The most distinctive residue of this site on the bacterial protein AroM was a loop phenylalanine, which sat beside a tryptophan and met successive turns of the binder's second helix. The starting minibinder also paired its first strand with a strand of the target. Every structure and binding effect described here was computed, so however plausible, none is a measurement.

Target sequence: MLDNQGYDVILLMSTAPIKGLTARNAILLEPMRIIPPLVASIVDGHQVGVIVPIEELMDNQEAKWHVLEKVPLYALANPFWDSEAKLIAAGKELLERGADVLILDCLGFHQHHRDLLQKALDVPVLLSNVLMARLASELLM

Starting binder: KVLLILNMPGDPEDTFEFEIDAEDLTVEAASPQSKEVAEEVRKYIEDNPDADLVDIIIAFLHRLLKKIFDKRQ

Predicted structure:
């Protein structure tokens, strides 16, 4: 029981349920509950392109982004073993297929990756990790 | 205080837990498997005194995920 340990915010960056987790006194932040609706509210009919780090994560993307008006376009690039040129190429492919906003949706992406894509492609880039971290930071005033 | 919980794809038994005190920006492992990464992030904080809470959270995520993906070489 985590509620009795003095947490104000529980940031759950998990792809699977954690048995026994309860949060009556803390604000529980889950990316799967927050990121897709937040993105849907921002992009409002734009074509989203999502960069996914490994093929195994593709299987759940339909369910994750079902709230979007347009089905996202997908490309693979891994922040740890793919080059920066590969990341730019993945983003460029998504733009050529009609994306007009990109999402970096992997826990390993950081601000440099967003800045790299924005500079190279001149397109809005959303970094899900940073959005979650900033939300947690805002709640701890 | 923040409890950061990370459960990696492909290995749900590999759950990592970290406590972050937002007032003094200190970090503790909240599970045994988290101790190595917590120590690495404490060193990051010592080396980067201007880091804020967002920087620290991203540092946790990046380092942990790097260890997982290095195994996939």
């Amino acid at each position: 029981m985590l509620d009795n340990q003095g947490y104000d915010v529980i940031l759950l960056m998990s792809t699977a349920p954690i048995k026994g987790l309860t949060a009556r006194n803390a604000i529980l932040l889950e990316p799967m509950r927050i990121i897709p609706p937040l993105v849907a509210s921002i992009v409002d009919g734009h074509q989203v392109g999502v960069i996914v780090p490994i093929e195994e994560l593709m299987d759940n993307q339909e369910a994750k982004w079902h709230v979007l008006e347009k089905v996202p376009l997908y490309a693979l690039a891994n922040p740890f073993w793919d080059s920066e040129a590969k990341l730019i190429a993945a983003g460029k492919e998504l733009l050529e297929r009609g994306a007009d906003v990109l999402i970096l949706d992997c826990l390993g992406f950081h601000q440099h990756h967003r800045d790299l894509l924005q500079k190279a492609l001149d397109v809005p880039v959303l970094l899900s990790n940073v959005l979650m971290a900033r939300l947690a930071s805002e709640l701890l005033m | 205080k923040v409890l950061l919980i990370l459960n990696m794809p492909g290995d749900p038994e590999d759950t990592f837990e970290f406590e972050i005190d937002a007032e003094d920006l200190t970090v503790e492992a909240a599970s045994p498997q988290s101790k190595e990464v917590a120590e690495e992030v404490r060193k990051y904080i010592e080396d980067n005194p201007d880091a804020d809470l967002v920087d620290i959270i991203i540092a946790f995520l990046h380092r942990l995920l790097k260890k997982i993906f290095d195994k996939r070489q």

Each step was compared with the parent sequence, meaning the best design up to that point.

## Step 1: Leu61→Met

Predicted affinity rose with Leu61→Met in the binder's second helix, and the change was kept. Methionine preserved leucine's contacts with target Met13 and Leu107 and also reached Asn129, perhaps because an unbranched, flexible chain fitted better. Nearby, binder His62 lost target Phe80 but gained a hydrogen bond to the Phe109 backbone.

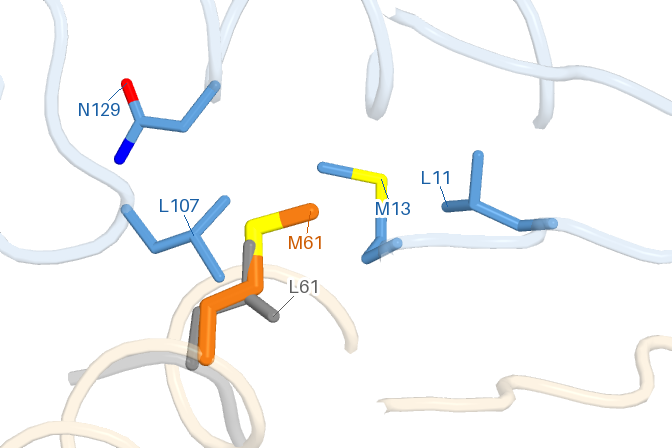
Leu61→Met, with the old side chain gray, the new one orange, and target Leu11, Met13, Leu107 and Asn129 blue. The close-ups each come from a single predicted structure, whose polar contacts are dashed; the description keeps to bonds found in a majority of the models.

## Step 2: Leu65→Ala

Leu65→Ala, one helical turn along, was predicted to strengthen binding and joined the parent sequence. Alanine still touched target Phe80 and Leu107, while binder Phe69 gained target Cys106 and binder Arg72 gained target Ile54. Although some contacts earlier in the helix were lost, a small, helix-friendly residue may have let this end settle more comfortably.

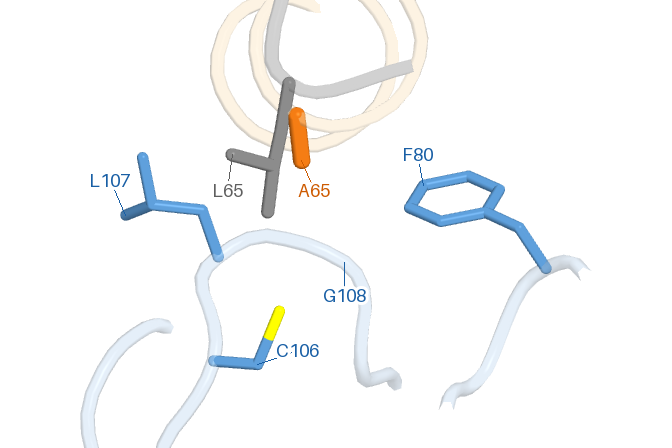
Leu65→Ala beside target Phe80, Cys106, Leu107 and Gly108.

## Step 3: Leu53→Ile

Leu53→Ile left predicted affinity about the same, so leucine stayed. Both isomers rested against target Ser137 from the beginning of the second helix, suggesting that the position of the branch mattered little.

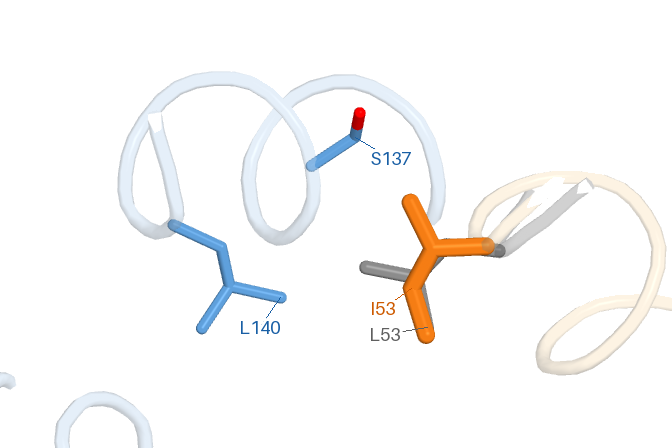
Leu53→Ile near target Ser137 and Leu140.

## Step 4: Gln73→Asn

Shortening the binder's last residue with Gln73→Asn made no real difference to predicted binding and was not kept. Either amide lay against target Trp81. A salt bridge appeared between binder Arg72 and target Glu56, without evident benefit.

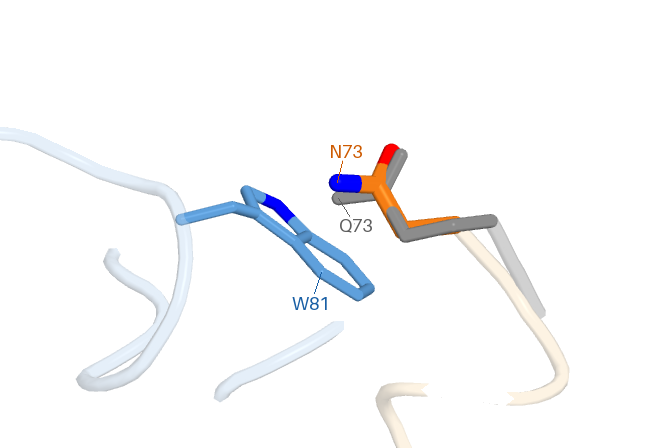
Gln73→Asn next to target Trp81.

## Step 5: Phe69→Met

Predicted affinity held steady with Phe69→Met, and the parent sequence retained phenylalanine. From late in the second helix, the ring had contacted target Pro53, Ile54, Phe80, Trp81 and Cys106. Methionine kept all but Cys106, so this hydrophobic patch apparently accepted a sizeable nonpolar chain without requiring an aromatic one.

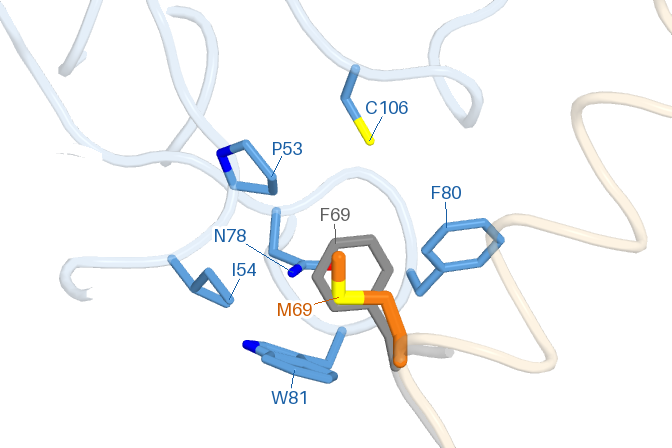
Phe69→Met among target Pro53, Ile54, Phe80, Trp81 and Cys106.

## Step 6: Lys1→Leu and Glu19→Met

Together, Lys1→Leu at the binder's N-terminus and Glu19→Met in its second strand were neutral for predicted binding, and neither was adopted. Leucine stayed against target Tyr7 and bonded to Asp8, but lost a backbone hydrogen bond with Val9. Methionine gave up glutamate's hydrogen bond to target Tyr7 while adding contact with target Leu2. Polar losses and nonpolar gains may have cancelled.

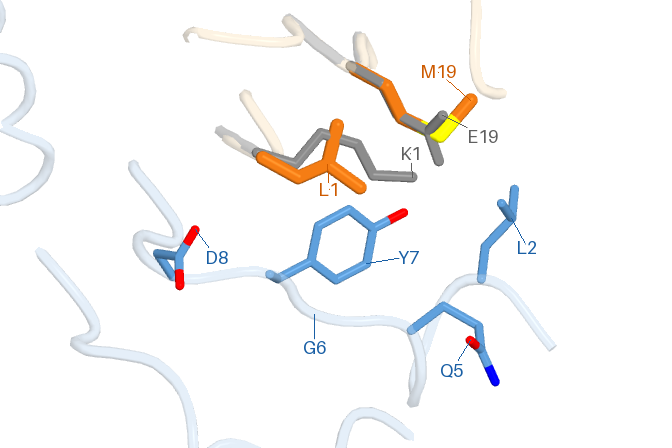
Lys1→Leu and Glu19→Met with target Leu2, Tyr7 and Asp8.

## Step 7: Ile57→Phe

Ile57→Phe in the second helix scarcely moved predicted affinity and was set aside. Isoleucine had touched target Ala133, whereas the larger ring also reached Leu11, Ala136 and Ser137. Backbone pairing shifted too, with binder Asn7 gaining target Met13 and binder Lys1 losing target Val9. The contacts did not explain why the wider footprint brought no advantage.

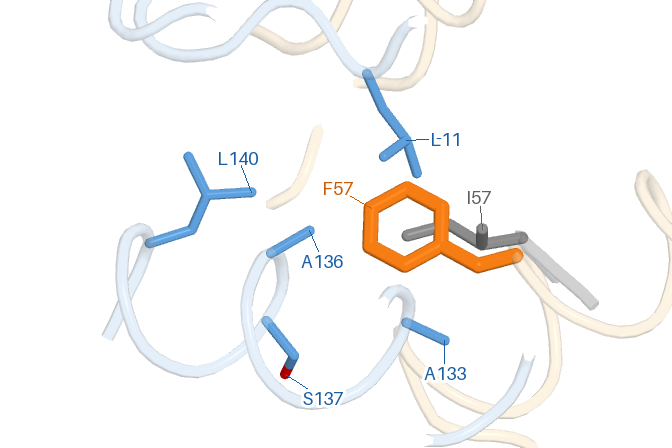
Ile57→Phe facing target Leu11, Ala133, Ala136 and Ser137.

## Step 8: Val2→Leu

With Val2→Leu in the binder's first strand, predicted affinity rose, giving a new parent sequence. Valine had met only target Leu140, while the longer leucine spanned Leu140 and Val9. Binder Ile5 also picked up target Ile10. The extra carbon probably filled nonpolar space between the target's strand and helix.

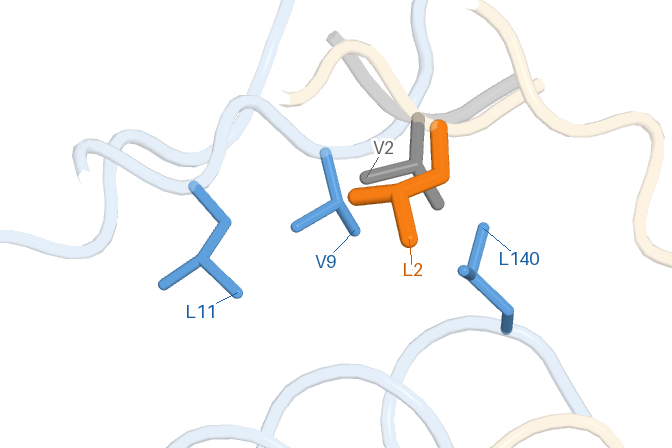
Binder Val2→Leu beside target Val9, Leu11 and Leu140.

## Step 9: Ala65→Pro

Ala65→Pro was predicted to weaken binding and was dropped. Contacts with target Phe80 and Leu107 persisted, but proline lacks the backbone NH that a helix uses for hydrogen bonding and may have distorted the second helix. Over on the strand, binder Leu4 lost target Met13 and binder Ile5 lost target Ile10.

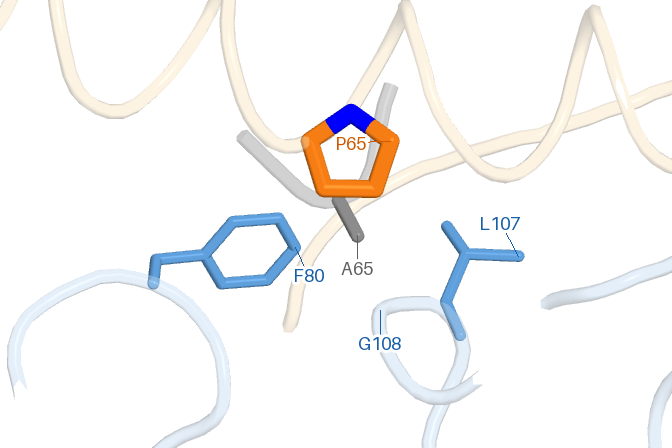
Ala65→Pro against target Phe80, Leu107 and Gly108.

## Step 10: Val54→Thr

Predicted binding was essentially unchanged by Val54→Thr, so valine remained in the second helix. The similarly shaped threonine kept target Ala133 and Arg134 and added hydrogen bonding to Ser137. That may only have repaid the cost of taking a hydroxyl out of water.

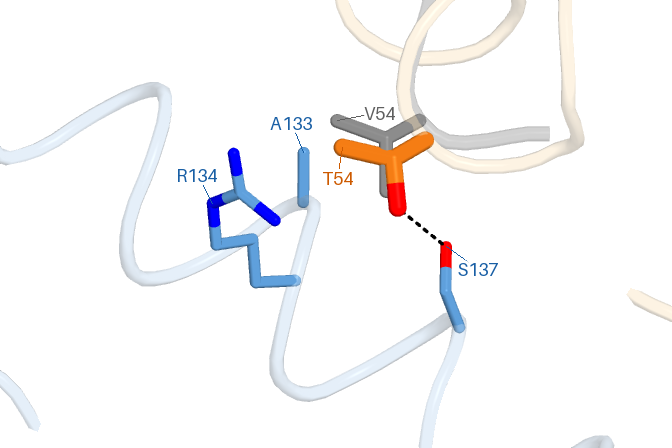
Val54→Thr with target Ala133, Arg134 and Ser137.

## Step 11: Ala65→Val

Predicted affinity fell with Ala65→Val, and alanine stayed. Valine still met target Phe80 and Leu107, but binder Leu4 and Ile5 lost the same contacts as with proline. Valine is bulkier than alanine, and its β-branch suits helices poorly. A preference for both small size and good helix geometry would account for alanine outranking leucine, proline and valine here.

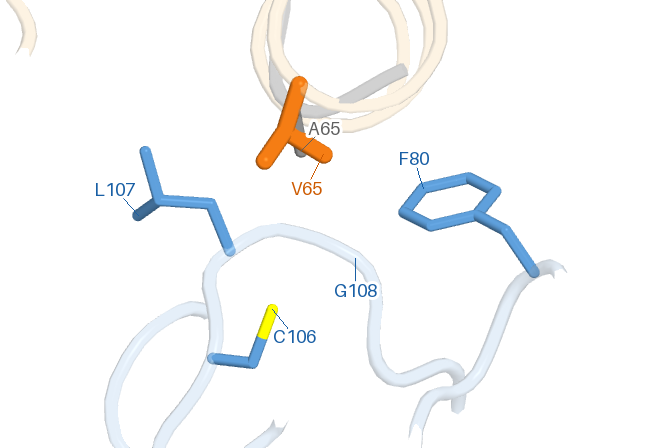
Ala65→Val near target Phe80, Cys106, Leu107 and Gly108.

## Step 12: Val54→Ile

Val54→Ile came out level with the parent sequence in predicted affinity and was not carried forward. The longer chain added target Ser137 to the existing Ala133 and Arg134 contacts. As with threonine, reaching that serine seemed to be worth little.

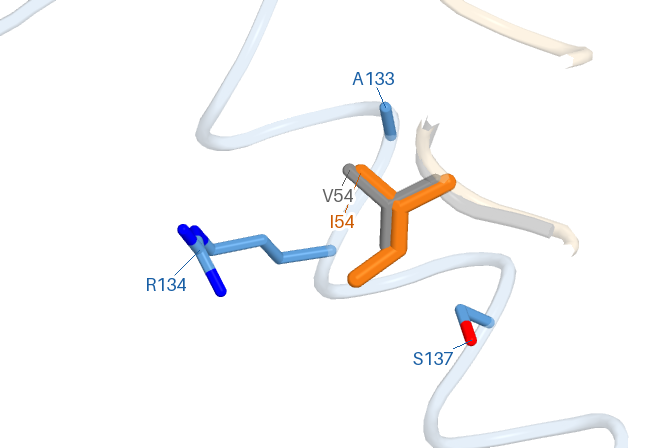
Binder Val54→Ile alongside target Ala133, Arg134 and Ser137.

## Step 13: Leu3→Met and Ile58→Leu

Combining Leu3→Met in the first strand with Ile58→Leu in the second helix had little effect on predicted binding, so the parent sequence stood. Methionine kept the contacts with target Tyr7 and Ile10 and the backbone pairing with Val9 and Leu11, and added target Leu2. Binder Leu58 added target Asn129 to Val130 and Ala133. These conservative changes could each have been neutral or could have offset one another.

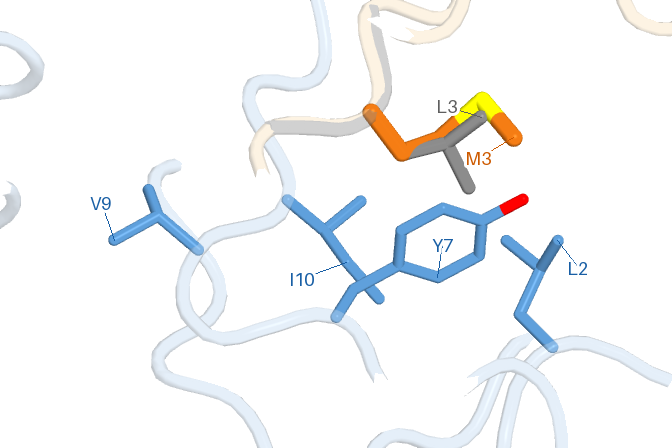
Leu3→Met among target Leu2, Tyr7, Val9 and Ile10.

## Step 14: Met8→Leu and Val54→Thr

Predicted affinity neither rose nor fell appreciably with Met8→Leu plus Val54→Thr, and both were left behind. Binder position 8, in a loop, made no lasting target contact with either side chain. Threonine again hydrogen-bonded to target Ser137, and the result matched that of threonine alone.

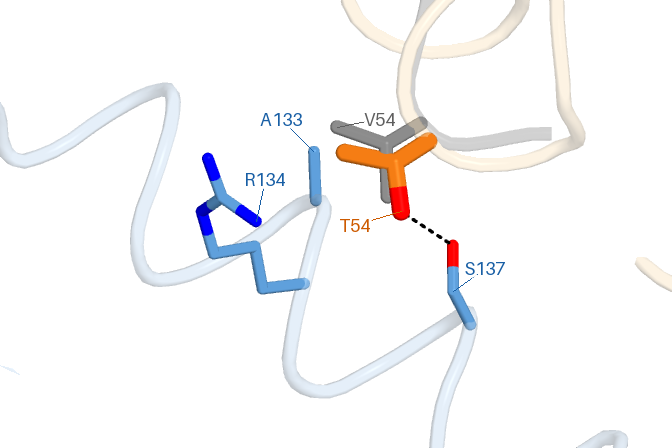
Val54→Thr beside target Ala133, Arg134 and Ser137.

## Step 15: Lys1→Tyr

Lys1→Tyr lowered predicted affinity and was discarded. The N-terminal residue still lay against target Tyr7 and hydrogen-bonded with Asp8 and Val9, so its own contacts did not explain the fall. Several contacts shifted elsewhere, including the loss of target Met13 by binder Leu4, but none was clearly responsible.

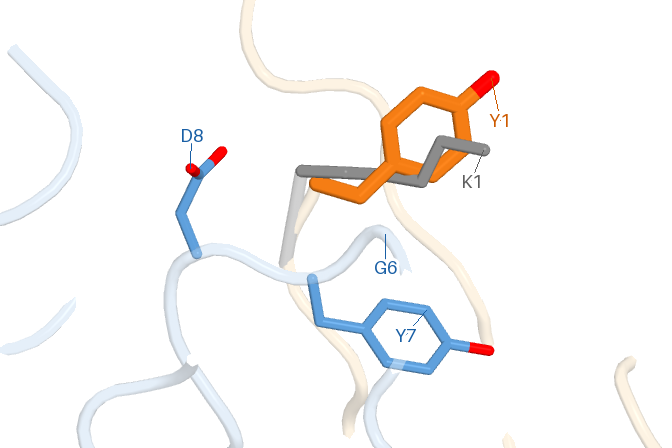
Lys1→Tyr near target Gly6, Tyr7 and Asp8.

## Step 16: Tyr44→Trp

In the binder's first helix, Tyr44→Trp left predicted binding much as it was and was not retained. Neither ring had a stable contact with the target. Binder Leu4 lost target Met13 here too, which argued against blaming that loss alone for the earlier falls.

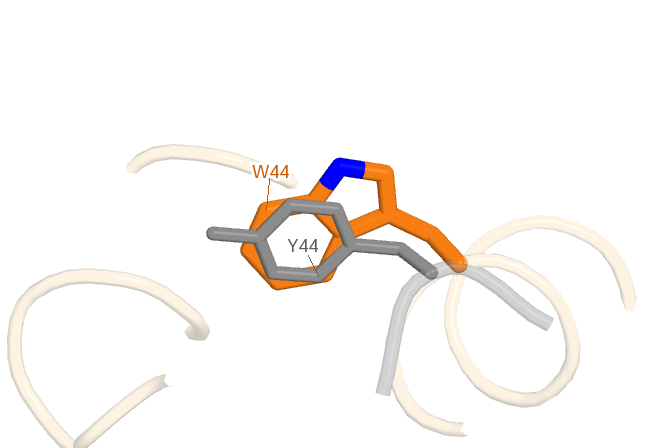
Tyr44→Trp, with no target residue close enough to be drawn.

## Step 17: Lys66→Arg

Lys66→Arg produced no appreciable shift in predicted affinity, and lysine stayed. Both side chains leaned on target Phe80 from the second helix. Each offers an aliphatic stem with a positive tip, which probably made them interchangeable here.

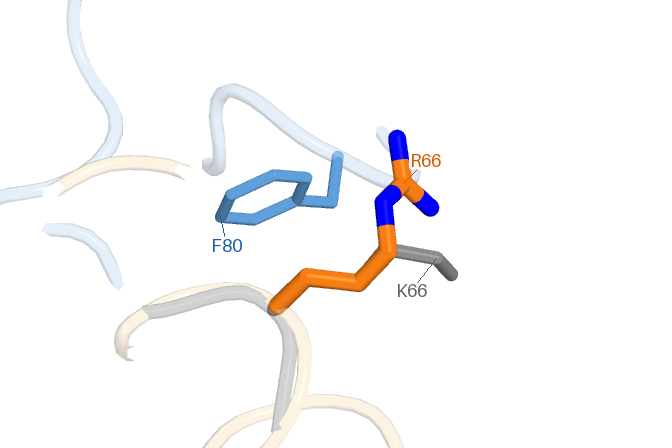
Lys66→Arg next to target Phe80.

## Step 18: Pro9→Phe and Ile58→Leu

Pro9→Phe and Ile58→Leu together were predicted to strengthen binding, and both were kept. In the loop after the first strand, proline had made no persistent target contact, whereas phenylalanine reached the hydrophobic target residues Ile54 and Leu57. Binder Leu58 again added target Asn129. Beside the new ring, binder Asn7 paired its backbone with target Met13 and binder Met8 met target Leu107, though a few strand contacts were lost.

Ile58→Leu had been part of a neutral pair in step 13, which hinted at a role for the loop. Neither change was tested alone, however, so the gain belonged to the pair.

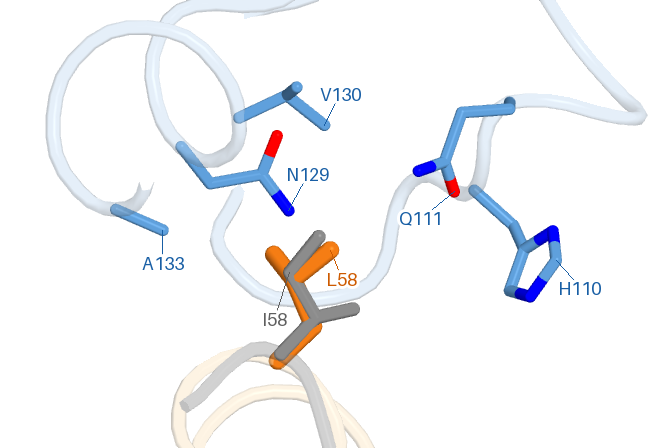
Ile58→Leu with target His110, Gln111, Asn129, Val130 and Ala133.

## The resulting design

The best design overall came from step 18 and carried Val2→Leu, Pro9→Phe, Ile58→Leu, Leu61→Met and Leu65→Ala. It ranked far above the start in predicted binding, and its interface was modelled with confidence.

Final binder: KLLLILNMFGDPEDTFEFEIDAEDLTVEAASPQSKEVAEEVRKYIEDNPDADLVDIILAFMHRLAKKIFDKRQ

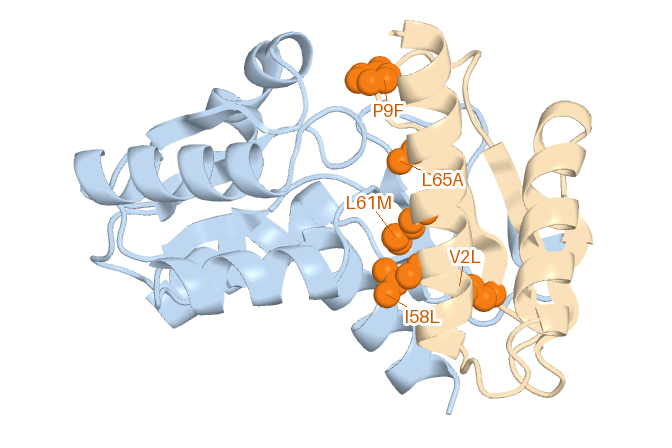
The whole final complex, with the target pale blue, the binder pale orange and the side chains that differ from the start as orange spheres.

## What the predictions favored

The favored binder had a strand whose backbone, at positions 1, 3, 5 and 7, paired with the target stretch from Asp8 to Met13. Hydrophobic side chains lined it, with leucine preferred to valine at position 2, between target Val9 and Leu140. Phenylalanine at loop position 9, facing target Ile54 and Leu57, was favored in combination with leucine at 58.

The second helix carried most of the remaining interface. The predictions favored flexible methionine at binder position 61, against target Met13, Leu107 and Asn129, and small alanine at 65, against target Phe80 and Leu107. A large nonpolar residue, either phenylalanine or methionine, served at 69 beside target Phe80 and Trp81. Binder positions 53, 54, 57, 66 and 73 tolerated the alternatives tried, even though added contacts there brought no predicted gain. The choices to avoid, on these predictions, were tyrosine at position 1 and proline, valine or leucine at position 65.